An arginine on a strand of this Actinomycetes dehydratase offered a charged anchor to a 63-residue minibinder, which lay with one of its own strands alongside. All structures and binding changes described here were computed, and none was checked by measurement.

Target sequence: MTSPVLAVPRPVREPGRDEGSGGWSAGFSVTVDESEPVFAGHYPDFPIFPGVCVMECVRRAAEAAKPPESGELRLTAVESSRFLAAVHPGDELAIELTWSPRGEDWRCSARVATERGQAASVRLRYRREATA

Starting binder: SPKRKVIVIVRDKDGNELTFTFEKGKPRQTKKDNGVTVILDSDGTISMLFDDVEIESIPVLIN

Structure prediction before any mutation:
């Protein structure tokens, strides 16, 4: 069983419509604390916050800041993801995300940075669920 | 070398884990299993498609 990610994205810029682009955007911060189970569990001598944990942080932020008109969404694709730099205990992740419509679908684009620079970029694709 | 691999793990809502292992430095590689397609491009970009499957988490482990 994979240990859960304890880090919870905190809003640092409220979700809203960007006047310039018209896109729905938000900013989040995540503290990667040394108490995260991933550091002590399966990899005690490997103090790196894996890409899986970064992706989970992005998913949580995306869900927390989805556009009000989107309704229920189901993740249908990771259109692109790149993990460009390691994340260590004590890092702060800055997550900047933008939602935009794509026909009947929605796209969420996210950039993740630490104080050392860009750590990841992720582009998610969601489809609207039919209501019951 | 063990550092020449990318491992992508996808967990669905039923608790099933799917593991996709790729060699680094190769032309585009595509693997499919149980409604999940994972693509690794030569520049390190990872893409995924979830066809009629609900996903709980997307672990990615880069060695």
């Amino acid at each position: 069983m994979t240990s859960p990610v304890l880090a919870v994205p905190r809003p640092v810029r409220e979700p809203g419509r960007d006047e310039g682009s018209g896109g729905w955007s938000a900013g989040f911060s995540v503290t990667v604390d040394e108490s995260e189970p991933v550091f002590a569990g399966h990899y005690p001598d490997f103090p790196i916050f894996p890409g899986v944990c970064v992706m989970e942080c992005v998913r949580r932020a995306a869900e927390a800041a989805k556009p009000p008109e989107s309704g229920e969404l189901r993740l249908t694709a990771v259109e692109s993801s790149r993990f460009l730099a390691a994340v260590h205990p004590g890092d702060e992740l800055a997550i900047e995300l933008t939602w935009s419509p794509r026909g009947e679908d929605w796209r969420c684009s996210a950039r993740v940075a630490t104080e050392r620079g860009q750590a990841a970029s992720v582009r998610l694709r969601y489809r609207r669920e039919a209501t019951a | 070398s063990p550092k020449r691999k990318v491992i992508v793990i996808v967990r669905d809502k039923d608790g099933n884990e799917l593991t996709f292992t790729f060699e680094k430095g190769k032309p585009r590689q595509t693997k499919k299993d149980n409604g999940v397609t994972v693509i690794l491009d030569s520049d390190g970009t990872i893409s995924m498609l979830f066809d009629d499957v609900e996903i709980e988490s997307i672990p990615v482990l880069i060695n």

That arginine, R82, formed a salt bridge with binder D43 and a hydrogen bond with binder T45. Binder I46, M48 and F50 paired backbone to backbone with target S81, V78 and T76, respectively. From the next binder strand, I58 rested on target M55 and I62 on target F83.

The first trial, M48I, was predicted to weaken binding. Isoleucine kept methionine's backbone pairing and packing with target V78, and binder E54 even left the like-charged target E129. The contacts did not explain the loss, though a flexible, unbranched side chain may fit here better.

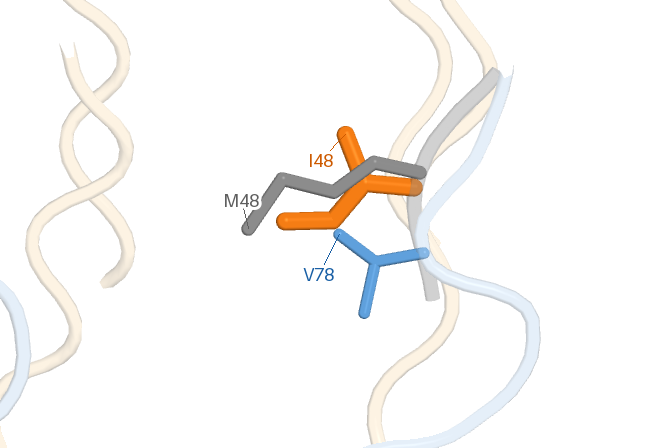
Binder M48I beside target V78, with the old side chain gray, the new one orange and target residues blue. Here and below, any dashes link polar atoms that lie close in one sampled model; the text follows the consensus of the predictions, so the two can differ.

Carrying M48Y/E56Q, the binder was predicted to bind far worse than the starting design. Binder M48 had lain against target V78, while binder E56 only grazed target R59. The mutant could not be placed reliably; tyrosine may have crowded the paired strands, but the two mutations were not separated.

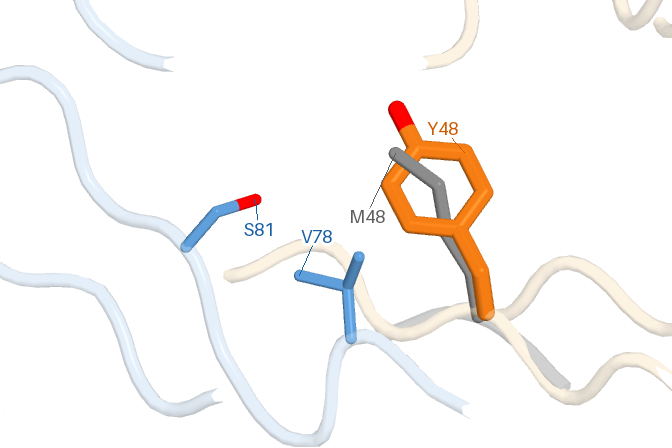
Binder M48Y with target V78 and S81.

With K3E, the starting design was roughly matched in predicted binding. Neither side chain made a lasting target contact from this loop, which probably explains why a charge reversal was tolerated.

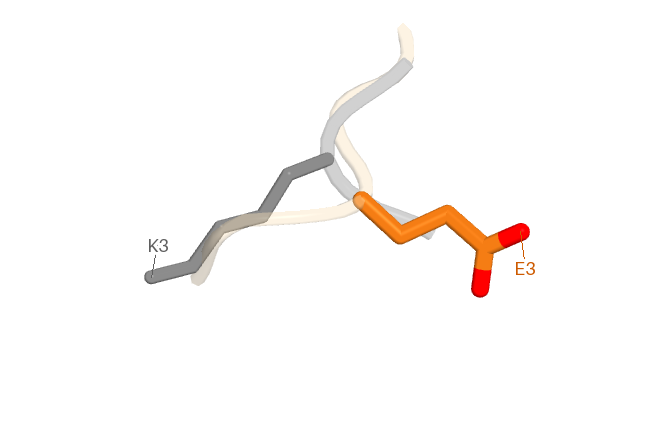
Binder K3E, with no target residue near enough to draw.

S47L/F50I made the binder much weaker in the prediction. Binder S47 had hydrogen-bonded to the backbone of target E79, and F50 had covered target L75 through V78. Leucine lacks the hydroxyl and isoleucine the broad ring, so either could explain why no dependable complex emerged.

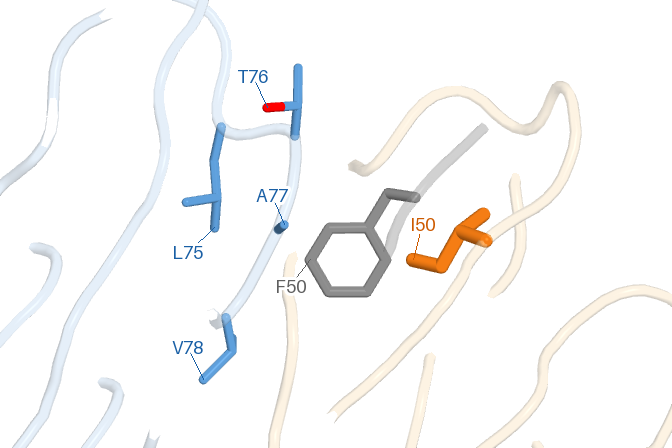
Binder F50I with target L75, T76, A77 and V78.

With K5T, the binder was predicted to bind better, and this became the current lead. Neither residue touched the target steadily, so the contacts offered no explanation. Threonine favors strands and may have steadied the binder's first one.

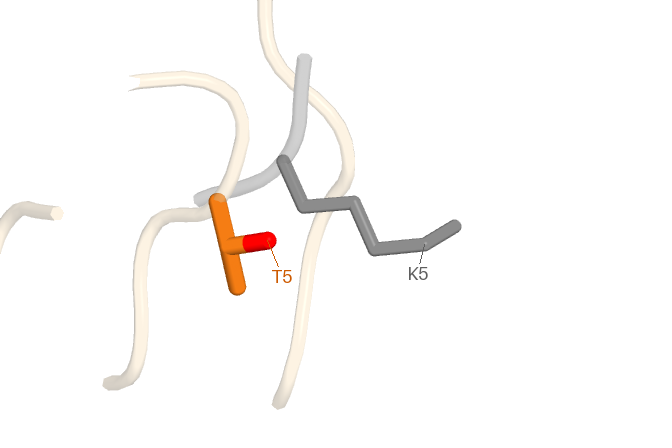
Binder K5T, with no target residue close enough to show.

When M48I was tried on this new background, the current lead remained by far the better predicted binder. Isoleucine again held target V78, but binder T45 stopped packing against target R82, and binder I46 lost the contact it made with target F83 in the lead. Binder E54 again left target E129. Branching near the backbone may have shifted the strand.

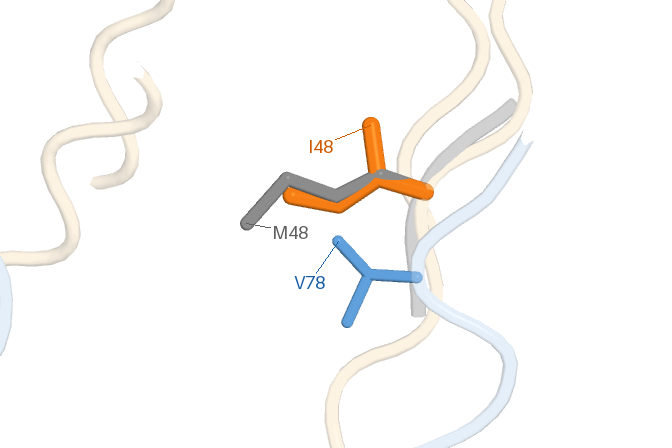
Binder M48I next to target V78.

L49K was expected to weaken binding sharply. Both side chains only brushed target T76 and A77. Binder R11 gained a hydrogen bond to target T2, but T45 lost its packing on target R82 and S47 its bond to target E79. Leucine may therefore have supported the pairing strand indirectly.

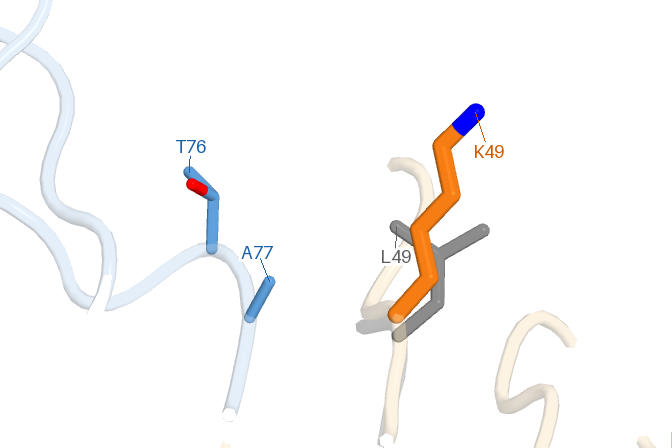
Binder L49K near target T76 and A77.

Bearing E54L/E56D, the binder fell below the current lead in predicted binding. Leucine exchanged a like-charge approach to target E129 for packing on target R74. Aspartate kept the backbone hydrogen bond to target R59 that glutamate made in the lead, but lost its contact with target M1, and binder I46 came off target F83. Removing an apparent repulsion was not enough in this pair.

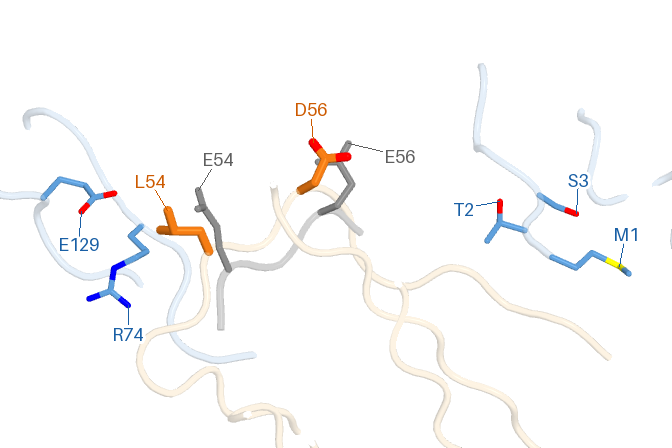
Binder E54L and E56D with target M1, T2, S3, R74 and E129.

Against D14A, the current lead stayed the stronger predicted binder. Neither residue at this loop position held the target, and binder M48 actually gained contact with target M55. The interface did not account for the decline; aspartate may have stabilized the binder's own turn.

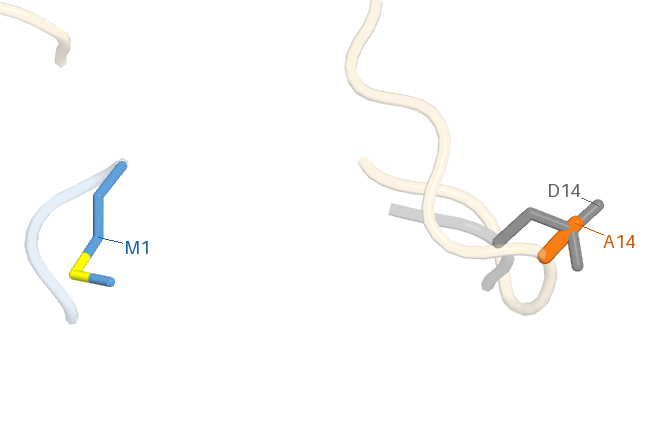
Binder D14A and target M1.

I46Y/I62V gave much weaker predicted binding. Tyrosine retained the backbone pairing with target S81 and the contact with F83, but lost a further hydrogen bond to S81. Valine left F83 for target H42 and P50. The two isoleucines probably fitted around that ring better, though neither mutation was tested alone.

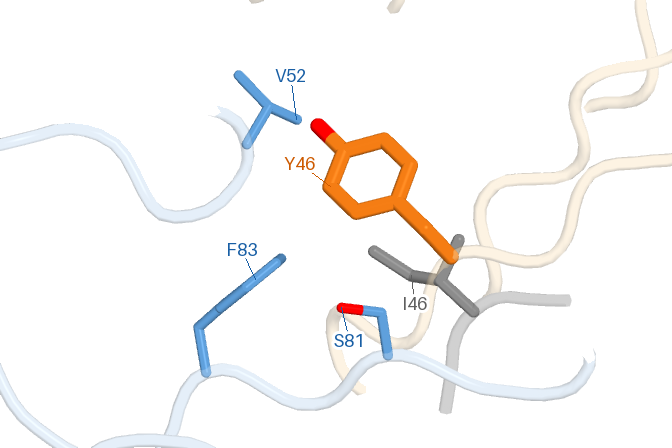
Binder I46Y with target V52, S81 and F83.

Carrying E56Q alone, the binder was modelled as binding worse than the current lead. The backbone hydrogen bond to target R59 survived, while packing on target M1 disappeared. Losing a negative charge near that arginine may have mattered.

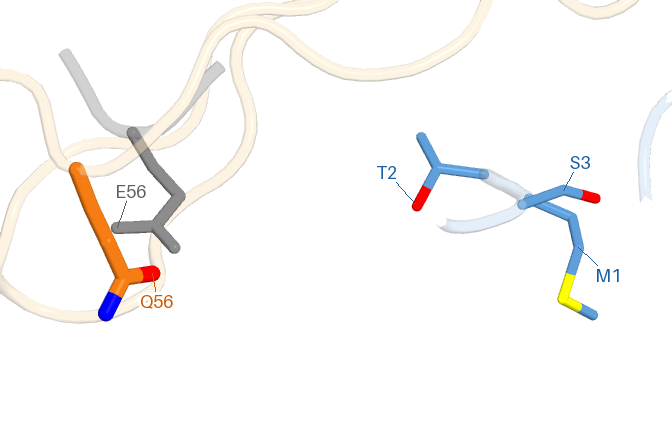
Binder E56Q with target M1, T2 and S3.

R11M/E54Q left the current lead far ahead in predicted binding. Binder R11 had just skimmed target M1, and E54 had sat near target E129. The mutant had no trustworthy placement, a result those marginal contacts did not explain.

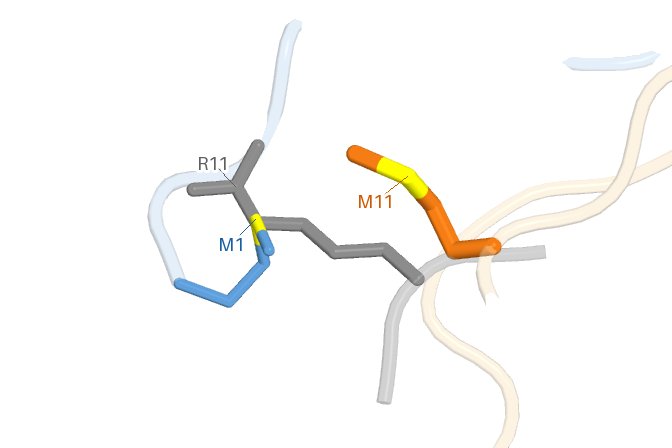
Binder R11M and target M1.

G44P/I58Y was computed to bind much less strongly, again without a well-defined complex. Binder G44 had scarcely met target S81, whereas I58 had packed against the helix at target M55. Proline could have distorted the start of the pairing strand, or tyrosine could have been too bulky for the helix.

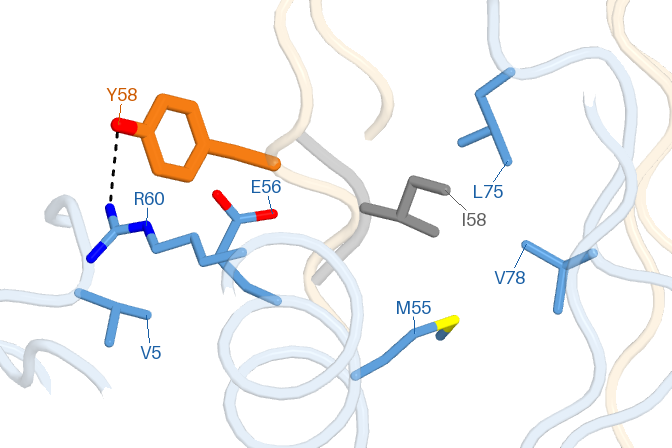
Binder I58Y among target V5, M55, E56, R60, L75 and V78.

With E56D/P59H, the binder was predicted to bind far better, and it became the current lead. Aspartate kept the backbone bond to target R59 and gave up target M1. Proline had lightly touched target V52, and histidine was just as peripheral, near target V5 and E56. Elsewhere, binder T5 and I7 now packed on target F46. Replacing proline restores a backbone NH and may have let the sheet settle. Still, E56D had earlier been part of a weaker pair, and neither mutation was isolated.

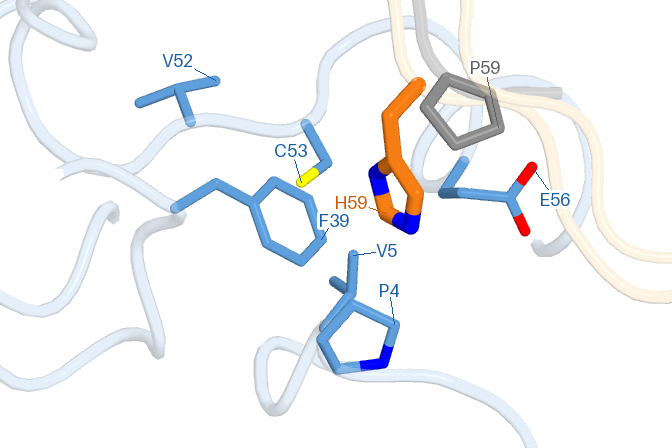
Binder P59H with target P4, V5, F39, V52, C53 and E56.

Faced with M48P, the current lead remained much the better binder in the model. Methionine had paired with and packed against target V78, whereas the proline variant found no reliable position. Proline cannot donate a backbone hydrogen bond, so it probably broke the strand pairing.

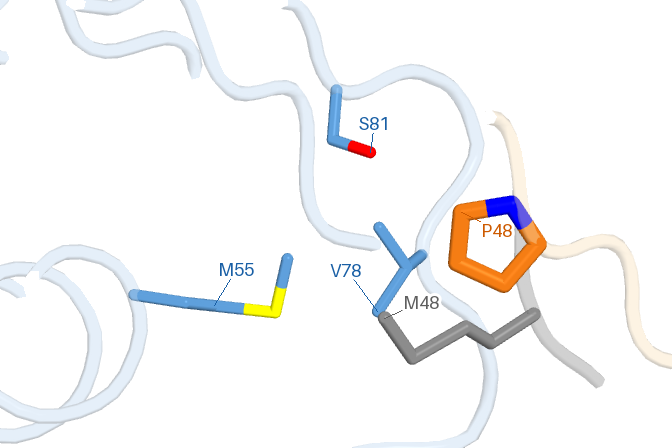
Binder M48P with target M55, V78 and S81.

K3R/H59F left predicted binding about the same, and neither mutation was kept. Binder position 3 still had no stable contact. Phenylalanine packed against target P4, F39, V52 and E56, going well beyond histidine's light touch, yet the pair gained nothing evident from it.

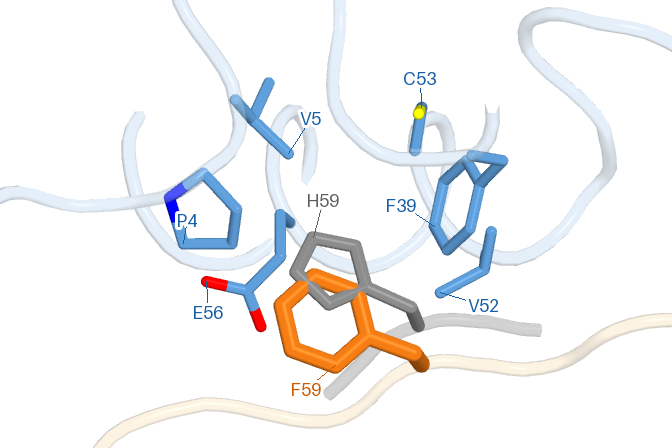
Binder H59F with target P4, V5, F39, V52, C53 and E56.

The best design overall carried K5T/E56D/P59H and was predicted to bind far better than the start, with a confidently modelled interface.

Final binder: SPKRTVIVIVRDKDGNELTFTFEKGKPRQTKKDNGVTVILDSDGTISMLFDDVEIDSIHVLIN

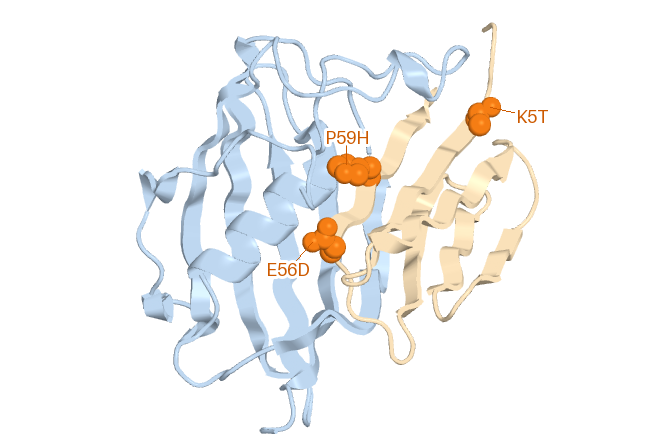
The final complex, with the target pale blue, the binder pale orange and side chains that differ from the start as orange spheres.

For this target, the predictions favored an unbroken binder strand paired with target T76, V78 and S81. Methionine at binder position 48 was preferred to isoleucine or proline. The best design also kept F50 across target L75 to V78, the S47 hydroxyl toward target E79, and D43 and T45 at target R82. Around that strand, it placed aliphatic side chains on hydrophobic surfaces: I46, V60 and I62 on target F83, I58 on target M55, and I7 and L61, with T5, on target F46. Most of these preferences rest on contacts or paired mutations.

The predictions also favored threonine at binder position 5, and an acid at 56 together with histidine or phenylalanine at 59. They argued against lysine at 49, alanine at 14 and, less certainly, tyrosine at 46, 48 or 58. Positions with little target contact were not necessarily free to change, perhaps because they held the binding strands in place.